The target is an oxidoreductase from Gammaproteobacteria: MKLGIIGLGDIAQKAYLPYITQLAGVELVFSTRSSEVMKSLAQQYRISEVCSDYRELLKSGVDAVMIHAATSAHVQLAKFFLEKGVPTFVDKPLADNADDVDVLYELAISKGVPLYVALIAAIFPFTTSM

The starting binder is a nanobody: QVQLVESGGGLVRTGGSLRLSCAASGSISSSNSFKWYRQAPGLQREWIATIRPGGGTNYASSVEGRFTGSRENEETVYLYLNNLEPEDTAVYYCEVIDFVTFRSYWGQGTQVTVSS

Backbone model:
Amino acid sequence: MKLGIIGLGDIAQKAYLPYITQLAGVELVFSTRSSEVMKSLAQQYRISEVCSDYRELLKSGVDAVMIHAATSAHVQLAKFFLEKGVPTFVDKPLADNADDVDVLYELAISKGVPLYVALIAAIFPFTTSM
Amino acid sequence: QVQLVESGGGLVRTGGSLRLSCAASGSISSSNSFKWYRQAPGLQREWIATIRPGGGTNYASSVEGRFTGSRENEETVYLYLNNLEPEDTAVYYCEVIDFVTFRSYWGQGTQVTVSS
């Protein structure tokens, strides 16, 4: 399984990267504009790929994407991947307004593609480590 | 627990066609992708097709235009093998990826043999 990760704040790096990088059968591809984040990820984790442009995640053959970018970027990013038929996970909130939320859900339904809105750190069960 | 069963393999002449099936049983979520692989004798396993939740498909260049994947429902997909060549002789494997649990499951494979 190959997961595309788009954008990473300090909290997301500390809260869930240690868990998802250890999942058996999961390969990670990161998309970030920060050269400091790229260097940190390459040094700390054995990551298969890192790219600066989220569009390159499609060429990498990702099975799903996880969006940790700023809320203002959520609509553009989610729309791109939903239109391509890629399962899409987005940090809360999905968008800044109800019209954009409606557009994304209608797109997901019309494409038959899952759109998940949650705190992405809560998707990975801490209980499996207990 | 998820069980994955491939079927529809067999012996076919060059230029022939087969339909492979992959069926998941047990607790598979509706948010899933199916992937097809093959392994010829003495070779490494090769990815050949992906079938996404909405039915969107991608293919390896070695099979594009000859093989077609389709989704029947959340638990069952097909792979249509057309214009078969002796080089297509392999065990064909199915994988399902569950995007709710982040688990994948594998079938045991179905043999395809293409005679000249």
């Amino acid at each position: 399984m190959k997961l595309g990760i788009i954008g990473l704040g300090d909290i997301a790096q500390k809260a869930y990267l240690p868990y998802i990088t250890q999942l058996a059968g999961v390969e990670l591809v990161f998309s970030t504009r920060s050269s400091e984040v790229m260097k940190s990820l390459a040094q700390q984790y054995r990551i298969s790929e890192v790219c600066s442009d989220y569009r390159e995640l499609l060429k990498s053959g990702v099975d799903a994407v996880m969006i940790h970018a700023a809320t203002s970027a959520h609509v553009q990013l989610a729309k791109f991947f939903l239109e391509k038929g890629v399962p899409t996970f987005v940090d809360k909130p999905l968008a800044d307004n109800a019209d954009d939320v409606d557009v994304l859900y209608e797109l997901a339904i019309s494409k038959g593609v899952p759109l998940y809105v949650a705190l992405i750190a809560a998707i990975f069960p801490f209980t499996t480590s207990m | 627990q998820v069980q994955l069963v491939e079927s529809g393999g067999g012996l076919v002449r060059t230029g022939g066609s087969l339909r492979l099936s992959c069926a998941a049983s047990g607790s598979i979520s509706s948010s899933n992708s199916f992937k097809w692989y093959r392994q010829a004798p003495g070779l490494q396993r090769e990815w050949i097709a992906t079938i996404r939740p909405g039915g969107g498909t991608n293919y390896a260049s070695s099979v594009e235009g000859r093989f077609t994947g389709s989704r029947e429902n959340e638990e069952t997909v097909y792979l249509y093998l057309n214009n078969l060549e002796p080089e297509d002789t392999a065990v064909y494997y199915c994988e399902v990826i569950d995007f709710v649990t982040f688990r994948s499951y594998w079938g045991q494979g179905t043999q395809v043999t293409v005679s000249s």

The site spans target loops around D63, P87 and P114 and strand residues M1 and F89. The binder's K35 forms a salt bridge with target D63, while its CDR3 covers mostly nonpolar surface. Numbering is sequential along each chain, with no antibody scheme.

All structures and binding effects here are computed, so experiments might disagree. Each mutant is built on the best design so far, the template, and replaces it only by scoring above it.

## F102A

Binder F102 in CDR3 rests on target M1, L3, M66, F89, I123 and F124. What does F102A do?

Predicted binding is reduced. Alanine only grazes target P125 and the binder shifts, probably because a methyl group cannot cover this hydrophobic patch.

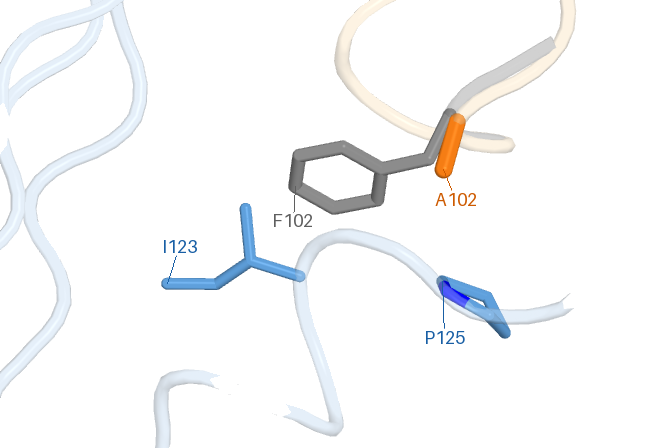
F102A near target I123 and P125, with the old binder overlaid on the new pose (old side chain gray, new orange, target blue). Dashes in these pictures mark polar contacts in a single prediction; the text follows the consensus of the predictions, so the two can differ.

## K35Y+F102Y

Binder K35 in CDR1 pairs with target D63, and F102 covers the hydrophobic patch. How does K35Y+F102Y fare?

It scores far below the template. No reliable pose emerges. Losing the salt bridge is a plausible cause, though neither substitution is isolated.

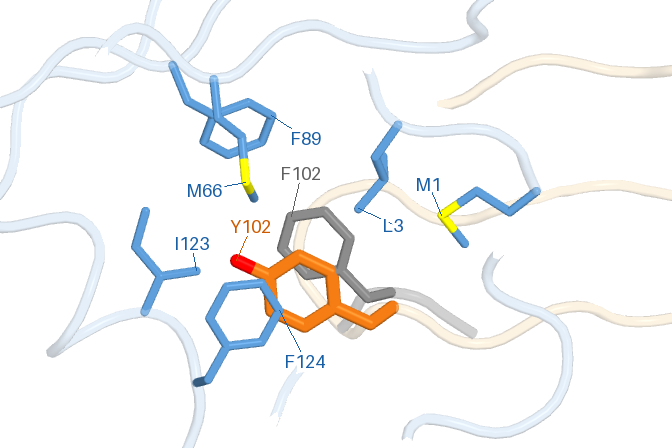
F102Y overlaid on the template's pose, near target M1, F89 and F124.

## S31T+F99Y

Binder S31 in CDR1 touches target P114 and hydrogen-bonds to Y116; binder F99 in CDR3 meets target D63, A64 and P87. What follows from S31T+F99Y?

Predicted binding is reduced. Y99 hydrogen-bonds to target Y116 and the D63 backbone, but T31 lacks serine's hydrogen bond and F102 leaves target L3. These losses may outweigh the gains.

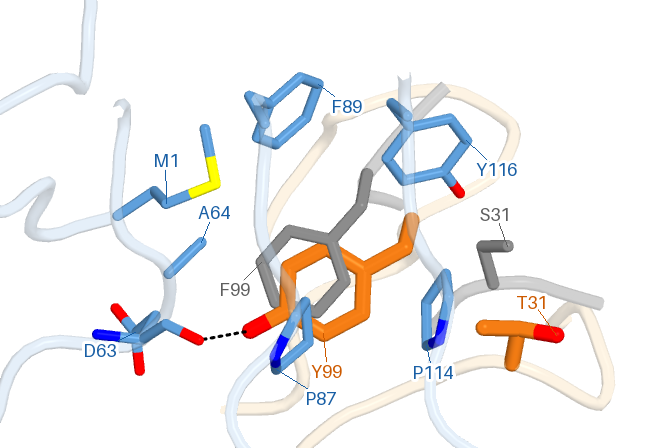
S31T+F99Y near target D63, P87, P114 and Y116.

## F99K+F102M

The binder's F99 and F102 rings lie against target P87 and F89, respectively. What happens with F99K+F102M?

Predicted binding is sharply reduced. The binder cannot be placed with confidence, perhaps because both rings are gone and a charge faces nonpolar surface.

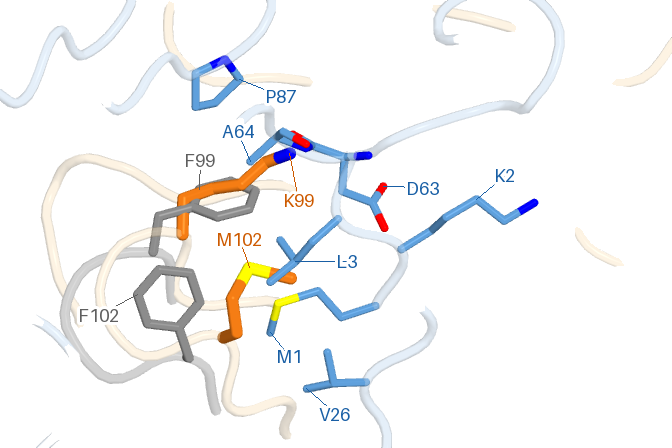
F99K+F102M overlaid on the template's pose, near target M1, D63 and P87.

## R52I+F99I

Binder R52 in CDR2 touches target G85, close to where F99 meets target P87. Where does R52I+F99I rank?

This mutant scores far below the template. Its pose is uncertain, so contacts cannot show which substitution is responsible.

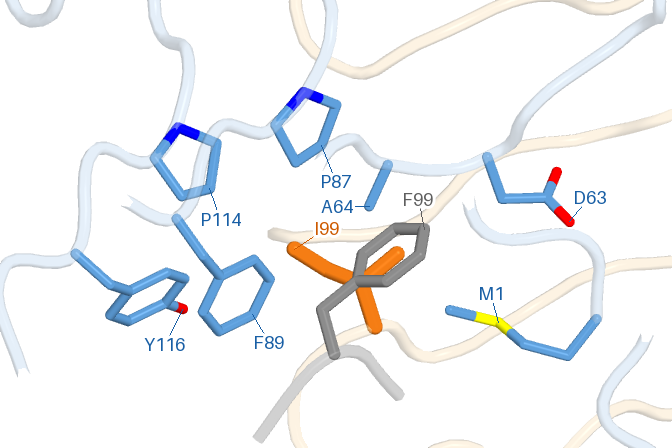
F99I near target D63, A64 and P87.

## F99L

Binder F99 spans target D63, A64 and P87. What does F99L do alone?

Predicted binding is reduced. Leucine keeps only target P87, and the pose moves. Hydrophobicity alone seems insufficient without the ring's reach and shape.

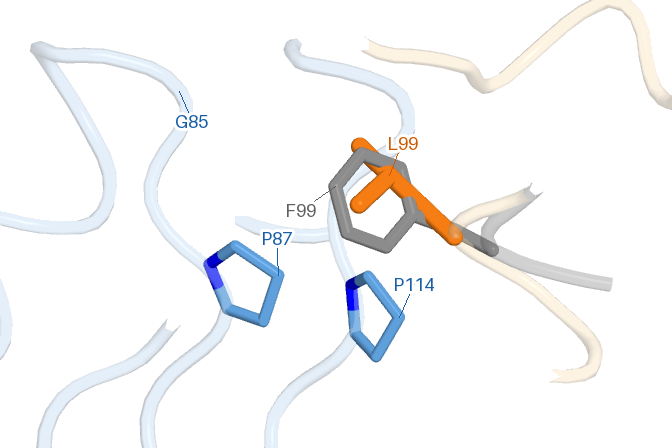
F99L near target G85, P87 and P114, with the old binder overlaid on the new pose.

## P53H+G54K

In CDR2, P53 touches target P87 and P114, and G54 shares a backbone hydrogen bond with target G112. How does P53H+G54K compare?

It scores below the template. The binder shifts, with H53 against target G112 and K54 against target K111. Losing the backbone bond, which glycine's flexibility may permit, could contribute.

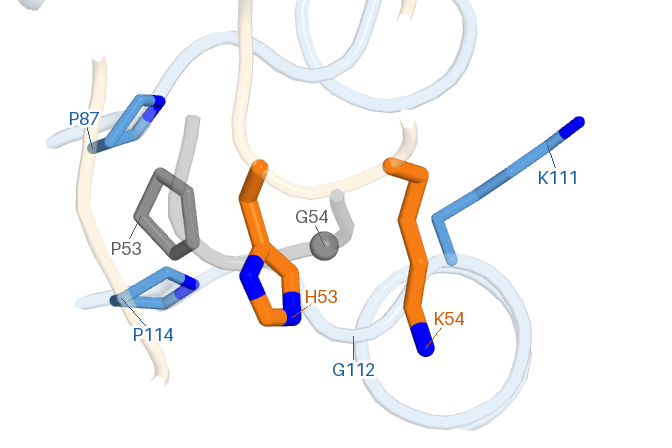
P53H+G54K near target P87, K111, G112 and P114.

## I97V+V100Y

In CDR3, I97 contacts target M1 and D63, while V100 grazes target Y116. What comes of I97V+V100Y?

Predicted binding is reduced. V97 keeps target M1 but loses D63, and Y100 finds no lasting partner. The lost packing apparently goes uncompensated.

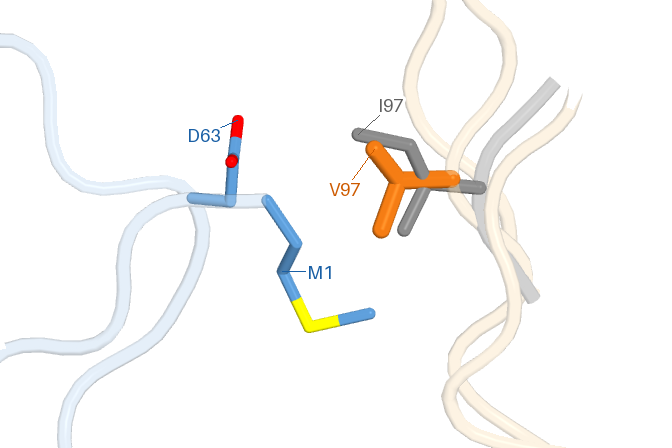
I97V near target M1 and D63.

## G56N+F102Y

Binder G56 in CDR2 has no stable contact, and F102 occupies the hydrophobic patch. What is the effect of G56N+F102Y?

Predicted binding is improved, and this mutant becomes the template. In a shifted pose, N56 meets target K84, while Y102 hydrogen-bonds to target Y116 and lies against I123 and F126. Binder S31 and K35 gain hydrogen bonds to the target backbone at G112 and G61. These polar contacts may explain the gain, but neither substitution earns credit alone.

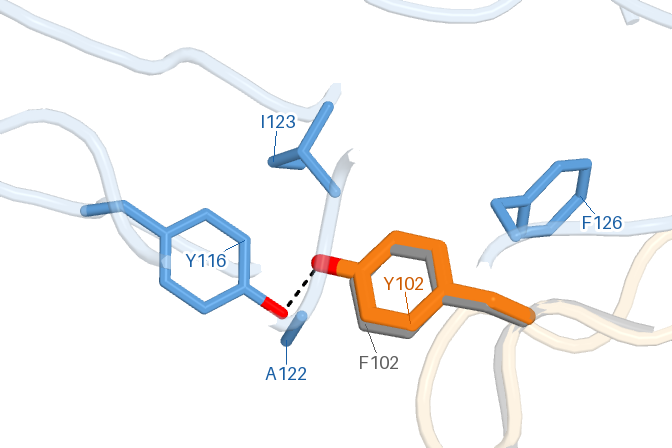
F102Y near target Y116, I123 and F126, with the old binder overlaid on the new pose.

## K35R+D98K

Binder K35 now engages target G61 and D63, while D98 in CDR3 has no steady partner. How does K35R+D98K do?

It scores far below the template. No dependable pose is found. Arginine may fit lysine's space poorly, or the charge reversal may disturb CDR3.

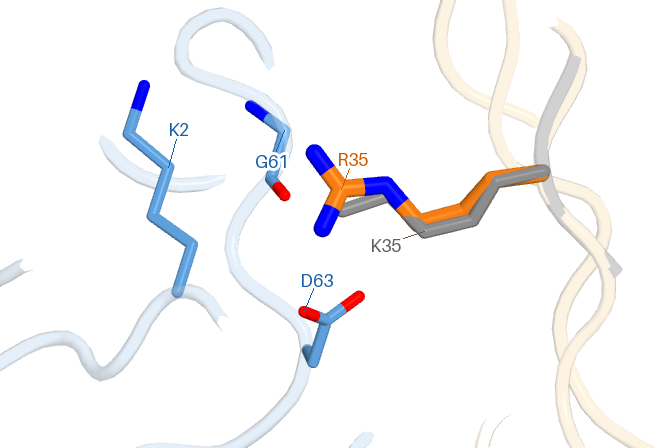
K35R overlaid on the template's pose, near target K2, G61 and D63.

## R52G+R103T

Binder R52 hydrogen-bonds to the target's V62 backbone and lies along G85 and V86; R103 in CDR3 brushes target F126. What does R52G+R103T do?

Predicted binding is greatly reduced. G52 hardly reaches target G85, and T103 makes no lasting contact. Losing R52's bond and packing seems the likelier cause.

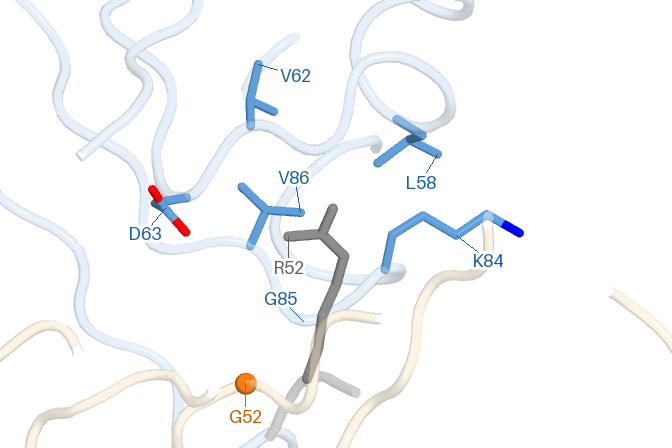
R52G near target V62, G85 and V86.

## N58S

Binder N58 in CDR2 rests against target L58. Where does N58S rank?

It scores above the template and replaces it. Serine hydrogen-bonds to the backbone of target L58. Its short side chain probably positions the hydroxyl well enough to offset lost contacts with target G61 and K59.

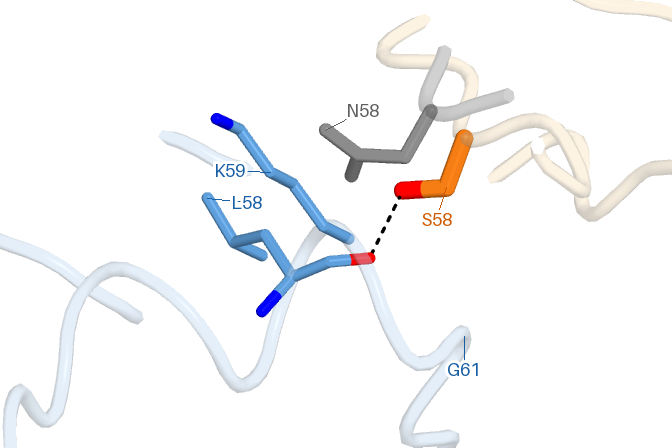
N58S near target L58, K59 and G61.

## I97V+F99W

Binder I97 touches target D63, and F99 now sits on target P87 and P114. What happens with I97V+F99W?

Predicted binding is strongly reduced. Tryptophan adds contacts with target D63 and F126, but V97 disengages and R52 loses its bond to target V62. The larger ring apparently cannot compensate.

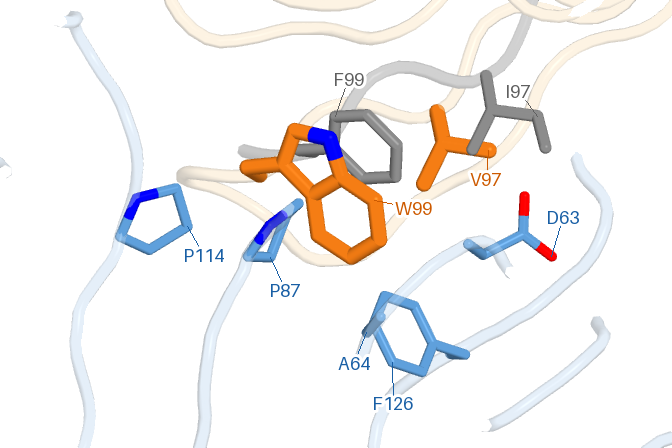
I97V+F99W near target D63, P87, P114 and F126.

## I97V

Binder I97 leans on target D63. What does I97V, which removes a single carbon, do alone?

The mutant scores far below the template. Valine scarcely reaches target D63, and binder R52 again loses its bond to target V62. Isoleucine's length seems important, and this substitution could explain the previous result without F99W.

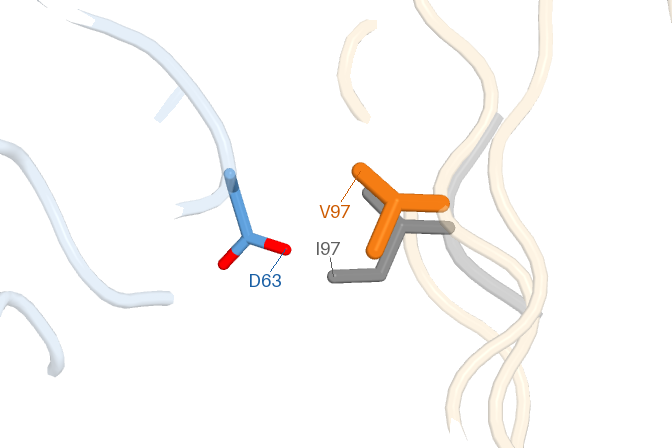
I97V beside target D63.

## T50N+I97H

Binder T50 in CDR2 skims target G61 and D63, and I97 also meets that aspartate. How does T50N+I97H fare?

Predicted binding is reduced. The pose shifts, N50 replaces R52 in bonding to the target's V62 backbone, and H97 holds no steady contact. Trading one bond for another probably leaves the lost packing unrepaid.

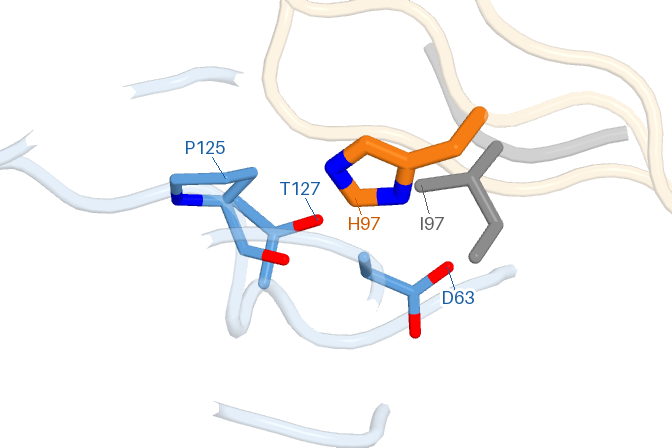
I97H near target D63, P125 and T127.

## S31L+P53I

Binder S31 hydrogen-bonds to the target's G112 backbone, and P53 touches target V113. What follows from S31L+P53I?

Predicted binding is improved, making this the template. L31 only brushes target G112 and P114, while I53 settles on target G85. Binder K35, W47 and I97 regain contacts with target G61, K59 and M1, respectively. Better overall seating may be the reason, though the substitutions are not separated.

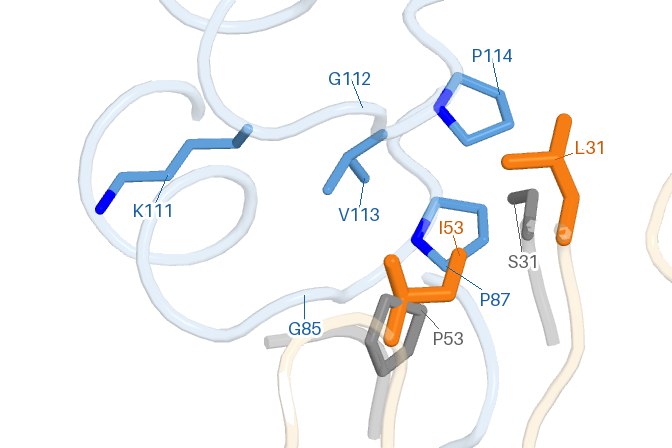
S31L+P53I near target G85, G112, V113 and P114.

## What the target favors

The best design carries S31L+P53I+G56N+N58S+F102Y and scores far above the start, with a confidently predicted interface: QVQLVESGGGLVRTGGSLRLSCAASGSISSLNSFKWYRQAPGLQREWIATIRIGGNTSYASSVEGRFTGSRENEETVYLYLNNLEPEDTAVYYCEVIDFVTYRSYWGQGTQVTVSS

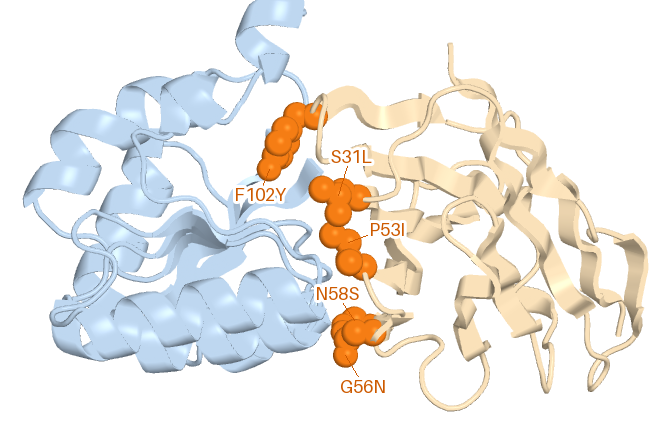
The final complex, with target pale blue, binder pale orange and substituted side chains as orange spheres.

The predictions favor surrounding target D63 with a lysine at binder position 35 for the salt bridge, isoleucine at 97 for reach, and phenylalanine at 99, which also covers target P87. They favor hydrogen bonds to the target backbone at L58 and V62, supplied by a long arginine at 52 and a small serine at 58. Position 102 suits an aromatic ring on the hydrophobic patch, where tyrosine can also bond to target Y116. Binder I53, N56 and framework W47 add packing.

The predictions disfavor shortening 97, stripping the ring from 102 or putting leucine at 99. Every mutant replacing K35 or R52, or otherwise changing F99, also scores below its template, although each carries a second substitution.